# Changes to a minibinder against a Pvc16 N-terminal domain-containing protein

The target was a Pvc16 N-terminal domain-containing protein from Actinomycetes.

Target sequence: MLIPAVEDALELYLRRTLPLTDDIGDISFDPPSGTWSAQVNRITVNAFLYAVARSSQPPRSSAPRAAADGTIERRAPLPLVQFSYLVSAWAGSVRDEHQLLGEVLTRLLAIQVLPEWAVETELSSSIQVALATDEMNRPRDLWGALGGGLKASFTLLVTVASDAYDWETASTSVAELSARTSAKPRTEPAGAQAWGTDTPKPTSSQTPDAQPPPESAASGR

Starting binder: SRRRLRRRLRRYFRRLYGGDGDDSDDYSSEPKSEQYEAWKLFRRLREENPGLSDKEVVDEWIRRDQ

Computed backbone of the complex, before any changes:
Amino acid sequence: MLIPAVEDALELYLRRTLPLTDDIGDISFDPPSGTWSAQVNRITVNAFLYAVARSSQPPRSSAPRAAADGTIERRAPLPLVQFSYLVSAWAGSVRDEHQLLGEVLTRLLAIQVLPEWAVETELSSSIQVALATDEMNRPRDLWGALGGGLKASFTLLVTVASDAYDWETASTSVAELSARTSAKPRTEPAGAQAWGTDTPKPTSSQTPDAQPPPESAASGR
Amino acid sequence: SRRRLRRRLRRYFRRLYGGDGDDSDDYSSEPKSEQYEAWKLFRRLREENPGLSDKEVVDEWIRRDQ
């Protein structure tokens, strides 16, 4: 499932890079309501999914691939989806909450995509992360709807390819290609252009990979 | 003050590693301000010991504090 896979990757990234190990604190995706906050027993980073939308980025192209029987498969360009997460920090004082929130902010600002080590489920694209601009950040409305007081927070935007289309067998015969090459069918999985694709624009960017923790990650401190 | 922080951190991590059976009981009784101080100390120990895993850092701290 796309959303759970994104959330598992966000959790693993934050647990490794803050760090915030399971022994020390929680990463929660629950709505940060008054009921939820009354039950918080450990220091917690909360990331509440409050919006799902189609991204304005161009659909992601998929290169044709060969099936095991030599048949060519194609897939229409995948629409990208954008998830909006309200991120907040929960600790024993406002000062501690601001310090923890700042640490989360710093870790997310350090990257443009989640590193491969954080993504344990196979996806059709990398997981892009960005902070929302001020005009997209509506904390008063969000916190009011949750029934709590306004709390220091930021909006994290996550963009990833949808699973909207399946691979389909092309009508062009692989037998014609096999007859010309005769040796072995080529197997060329994903990453190149698919038929029916407009201009290929990979939505996964050239983000410097963050190394997994421990302490020798991308930080030079 | 530093001695108090070390005692709180030692108590916190001893409960995490030693009082197993129902983890939520030990950790739910600690105030979040104590947990945050433990987290800050853990980060410092991690920075001081860059070759160790997170669990090894905690184990080293518990060992030193005996």

All structures, and the effect of each change on binding, were computed rather than measured.

## Tyrosine 17 to histidine, glutamine 35 to glutamate, phenylalanine 42 to glutamate

These changes reduced predicted target engagement relative to the starting design, which remained the reference. They made the binder's first two helices more polar, but neither design had a reliable placement on the target, so contacts could not explain the loss.

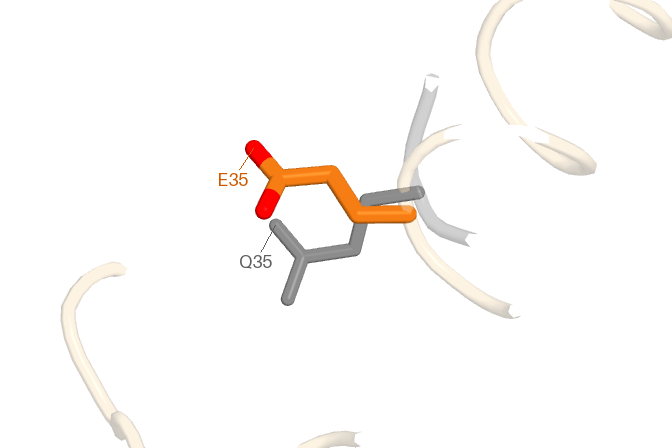
Glutamine 35 to glutamate, with the old binder overlaid on the new pose (old side chain gray, new orange; target residues, blue in close-ups, are too distant to appear here). The close-ups each come from a single predicted structure, whose polar contacts are dashed; the text goes by what most predictions agree on, which may be fewer bonds.

## Leucine 16 to valine, serine 28 to glutamate, arginines 43 and 46 to methionine

Put simply, this variant was predicted to stick less tightly. Its changes spanned the first helix, the following loop and the second helix, and lowered the net charge. The placement remained uncertain, leaving the cause unknown.

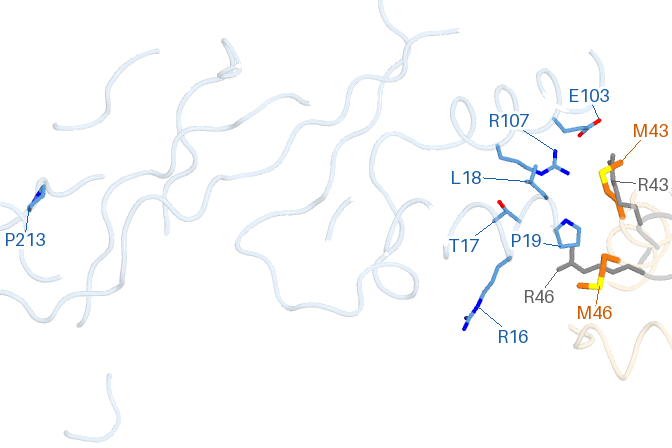
Arginines 43 and 46 to methionine, with target Arg16, Pro19, Glu103 and Arg107.

## Lysine 32 to leucine

Leucine was a predicted gain for binding, and this variant became the reference. The binder now adopted a well-defined position, with Leu32, in its second helix, against target Asn41, Arg42, Ile43, Ala91 and Gly92. A nonpolar side chain probably suited these loops better than lysine, whose charge is costly to bury.

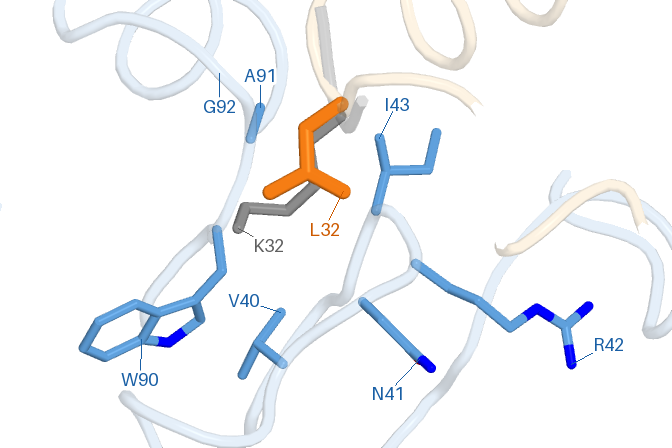
Lysine 32 to leucine, with target Val40 to Ile43 and Trp90 to Gly92.

## Tyrosine 36 to phenylalanine

This second-helix change improved predicted engagement and was kept. Both rings lay against target Ile43, Asp96 and Gln99. Removing the hydroxyl ended a hydrogen bond to Gln99, and binder Trp39 also lost contact with target Leu18. The hydrogen bond may not have repaid the cost of taking the hydroxyl out of water.

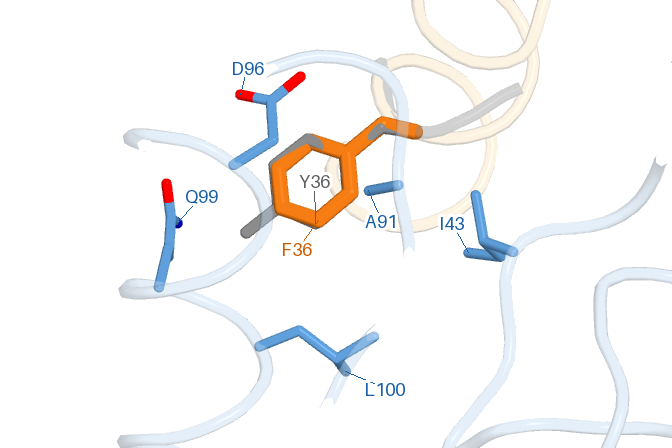
Tyrosine 36 to phenylalanine, with target Ile43, Asp96 and Gln99.

## Leucine 16 to valine, tyrosine 17 to methionine, glycine 18 to leucine

Together, these first-helix changes tightened predicted binding and were carried forward. Binder Tyr17 had only grazed target Thr21 and Asp23, whereas Met17 settled against Asp23 and Ile24. Binder Val16 touched target Asp23 less than leucine had, and position 18 still made no lasting contact. Methionine's flexibility may have improved the fit, and replacing glycine may have steadied the helix, but the effects were not separated.

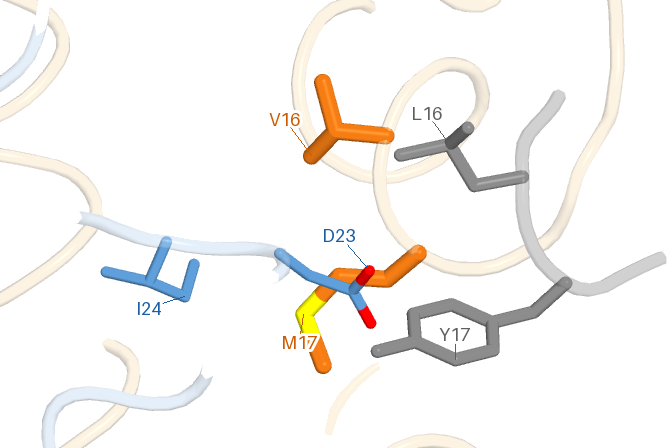
Tyrosine 17 to methionine and leucine 16 to valine, with target Asp23 and Ile24 and the old binder overlaid on the new pose.

## Tyrosine 12 to tryptophan, leucine 32 to tyrosine, glutamine 35 to alanine

This combination was a large predicted loss for binding. In the first helix, Trp12 rested on target Ile24, which tyrosine had only brushed, while binder Tyr32 gained a hydrogen bond to the target's Val40 backbone but left Ile43. Binder Gln35 had hydrogen-bonded to the backbone of target Asn41 and Ile43, which alanine's side chain could not do. Losing that anchor plausibly contributed, although it was not tested alone.

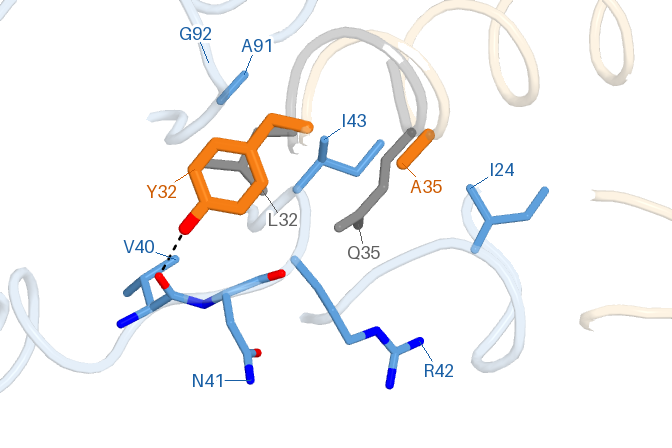
Leucine 32 to tyrosine and glutamine 35 to alanine, with target Ile24, Val40 to Ile43, Ala91 and Gly92.

## Aspartate 59 to arginine

Predicted engagement after this charge reversal was comparable to the reference, which was retained. Neither side chain at this third-helix position made sustained contact with the target.

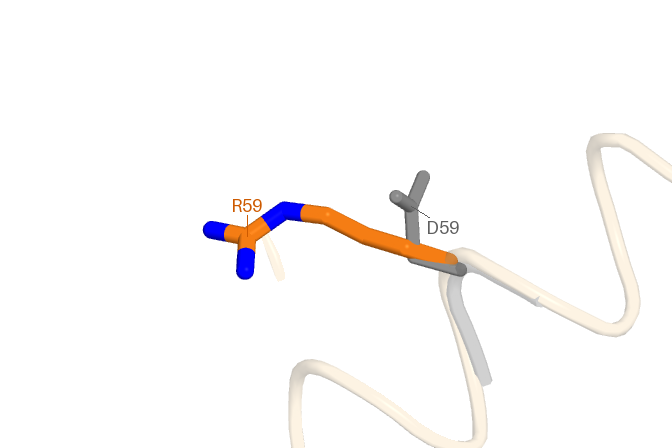
Aspartate 59 to arginine, with no target residue near enough to draw.

## Methionine 17 to leucine

With leucine here, the binder was expected to hold less tightly, so methionine stayed. Both residues contacted target Asp23 and Ile24, and binder Val16 even gained contact with Asp23, so the contacts did not explain the decline. Methionine's unbranched chain may simply have followed the surface better.

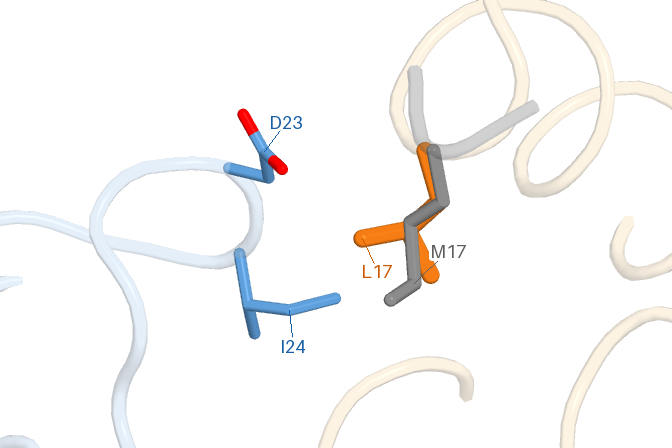
Methionine 17 to leucine, with target Asp23 and Ile24.

## Glutamate 47 to arginine

This change made little difference to predicted binding and was not kept. Although position 47 belonged to the second helix, neither residue engaged the target consistently, which probably explained the tolerance.

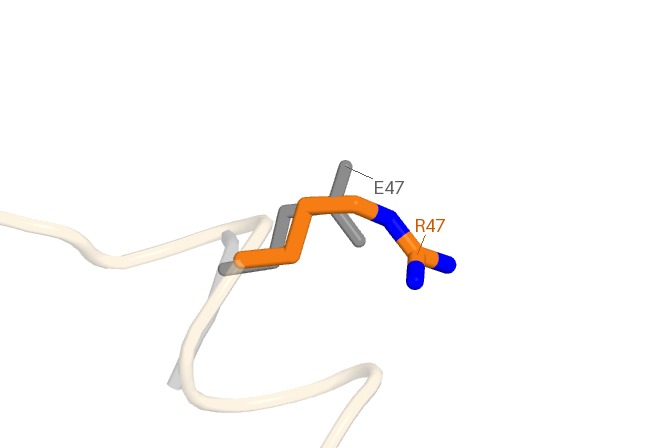
Glutamate 47 to arginine, with no target residue within drawing range.

## Arginine 43 to lysine

Lysine left modelled engagement comparable to the reference and was not adopted. Binder Arg43, in the second helix, had rested on target Pro19 and formed a salt bridge with Glu103. Lysine kept the proline contact, lost the bridge and sat near the similarly charged target Arg107. The bridge therefore appeared to contribute little.

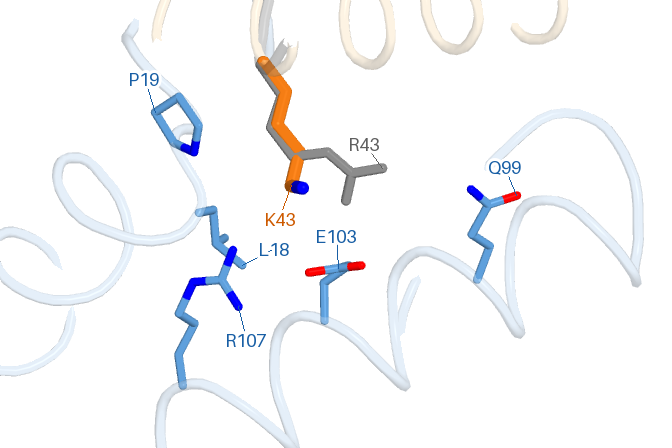
Arginine 43 to lysine, with target Pro19, Glu103 and Arg107.

## Arginine 46 to proline

In short, proline was predicted to make the binder stick far less tightly. Binder Arg46 had touched target Pro19 and hydrogen-bonded to the backbone of target Arg16; proline did neither. Elsewhere, Met17 lost target Ile24 and Gln35 lost its bond to target Ile43, although binder Tyr12 gained contacts. Lacking a backbone amide hydrogen, proline probably distorted the second helix.

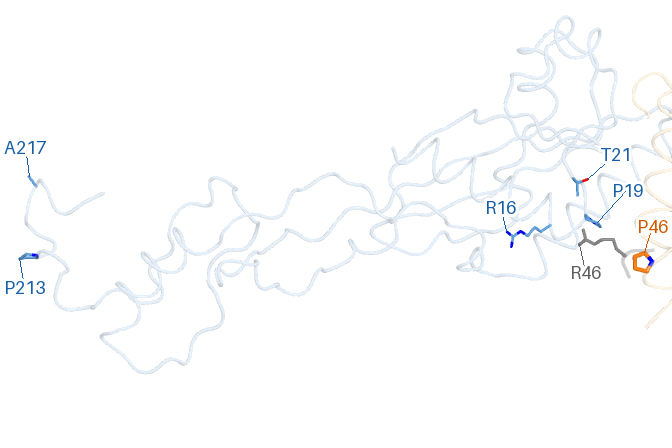
Arginine 46 to proline, with target Arg16, Pro19 and Thr21.

## Arginine 43 to methionine

Methionine was essentially neutral for predicted binding, and arginine stayed. It preserved contact with target Pro19 and Glu103 without carrying a charge, again suggesting that the salt bridge was dispensable.

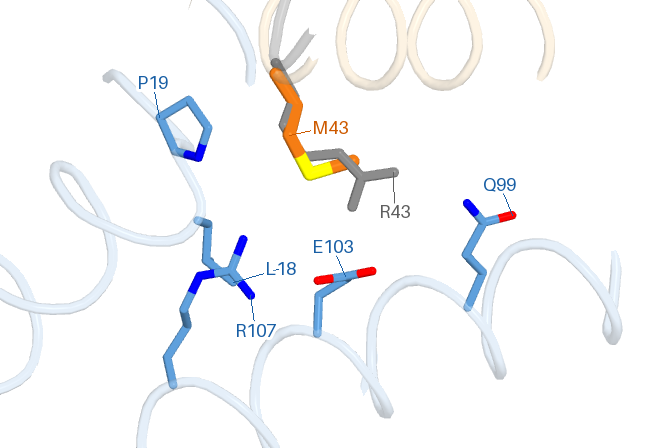
Arginine 43 to methionine, with target Leu18, Pro19 and Glu103.

## Leucine 32 to tyrosine

Alone, this change reduced predicted engagement relative to the reference. Tyrosine retained all of leucine's partners and added a hydrogen bond to the backbone of target Val40, but its bulk or polarity may have suited the site less well. The loss was smaller than in the earlier combination, suggesting that the changes at binder position 12, 35 or both had added harm there.

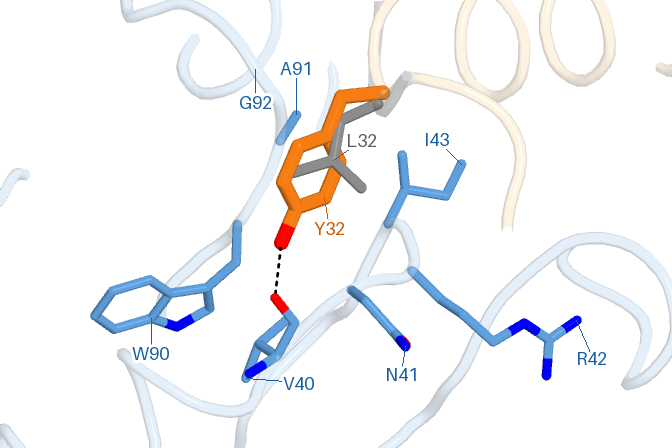
Leucine 32 to tyrosine, with target Val40 to Ile43 and Trp90 to Gly92.

## Valine 16 to isoleucine, serine 28 to glutamate, glutamate 30 to leucine, arginine 43 to serine

This variant was predicted to stick much as before, and the reference stood. Binder Ile16 met target Asp23 more fully, while Ser43 gave up the salt bridge and only skimmed target Leu18 and Pro19. In the binder's loop, Glu28 lost serine's contact with target Asn41, and position 30 remained unengaged. Gains and losses may have cancelled, or each may have been small.

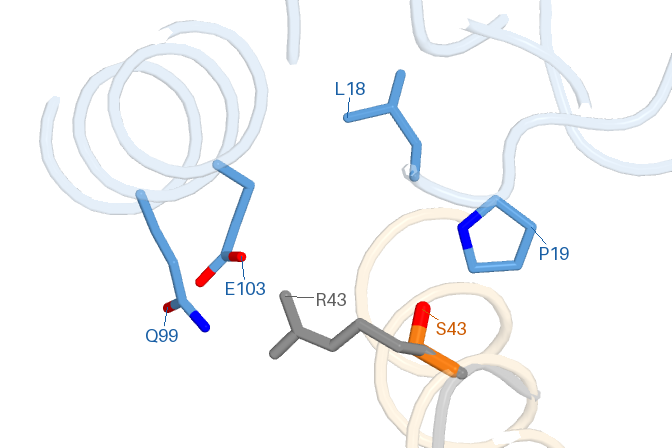
Arginine 43 to serine, with target Leu18, Pro19 and Glu103.

## Tyrosine 12 to aspartate, arginine 43 to valine, serine 53 to asparagine, aspartate 54 to glycine

These changes amounted to a large loss in predicted binding. The binder shifted, its Val43 scarcely reached target Leu18 and Pro19, and its Asp12 lost tyrosine's light contact with target Asp23 and Ile24. Binder positions 53 and 54, where a loop entered the third helix, lost glancing contacts, including those with target Glu215. Repulsion between aspartates or a helix loosened by glycine were possible causes, but neither was isolated.

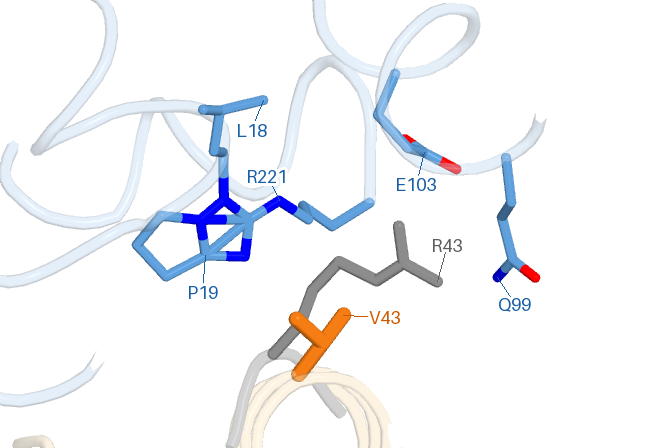
Arginine 43 to valine, with target Leu18, Pro19 and Glu103.

## Leucine 9 to isoleucine, serine 29 to proline, serine 33 to asparagine, asparagine 49 to leucine

This set improved predicted engagement and became the reference. Unlike serine, Pro29 in the binder's loop lay against target Asn41, and it may also have stiffened that loop. Binder Asn33, in the second helix, still only brushed target Gly92 and Asp96, while first-helix Ile9 and loop residue Leu49 made no persistent contact. Binder Tyr12 and Arg43 gained hydrogen bonds to the backbone of target Ile24 and Leu18, respectively, while Arg46 lost its bond to target Arg16. No single change could be credited.

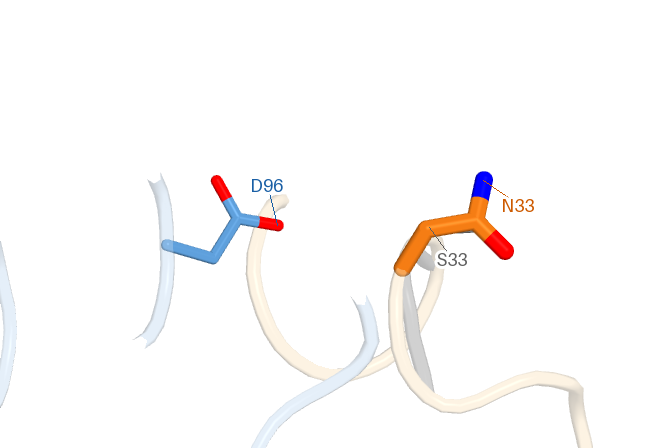
Serine 33 to asparagine, with target Asp96.

## The resulting design

That variant was the best overall, with a confidently modelled interface and far better predicted binding than the start.

Final binder: SRRRLRRRIRRYFRRVMLGDGDDSDDYSPEPLNEQFEAWKLFRRLREELPGLSDKEVVDEWIRRDQ

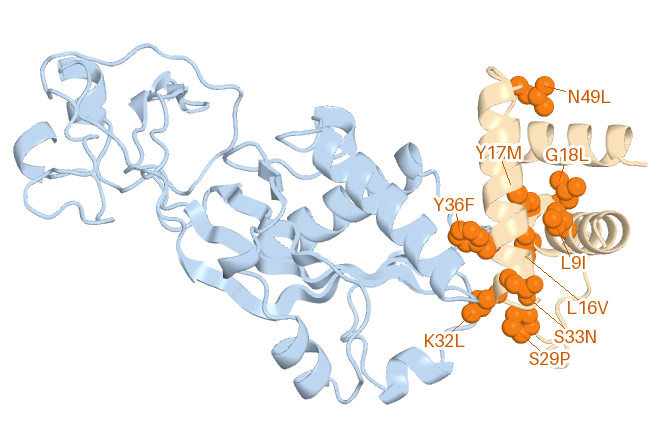
The final complex, with the target pale blue, the binder pale orange and side chains that differ from the start as orange spheres.

## What the predictions favored

The binder's second helix carried most of the interface. The clearest preferences were nonpolar: leucine over lysine or tyrosine at position 32, against the target loops around Ile43 and Ala91, and phenylalanine over tyrosine at 36. Binder Gln35 supplied hydrogen bonds to the target backbone, while Trp39 and Phe42 laid aromatic rings on the surface around target Pro19 and Ile24, although none of these three was changed alone.

Outside that helix, the predictions favored flexible methionine over leucine at binder position 17, and proline at 29 as part of a group. Position 43 tolerated losing its salt bridge, and 47 and 59 tolerated charge reversal. The predictions argued against proline at 46 and, less certainly, against removing Gln35 or placing aspartate at 12. At positions 32 and 36, nonpolar fit appeared to matter more than an extra hydrogen bond.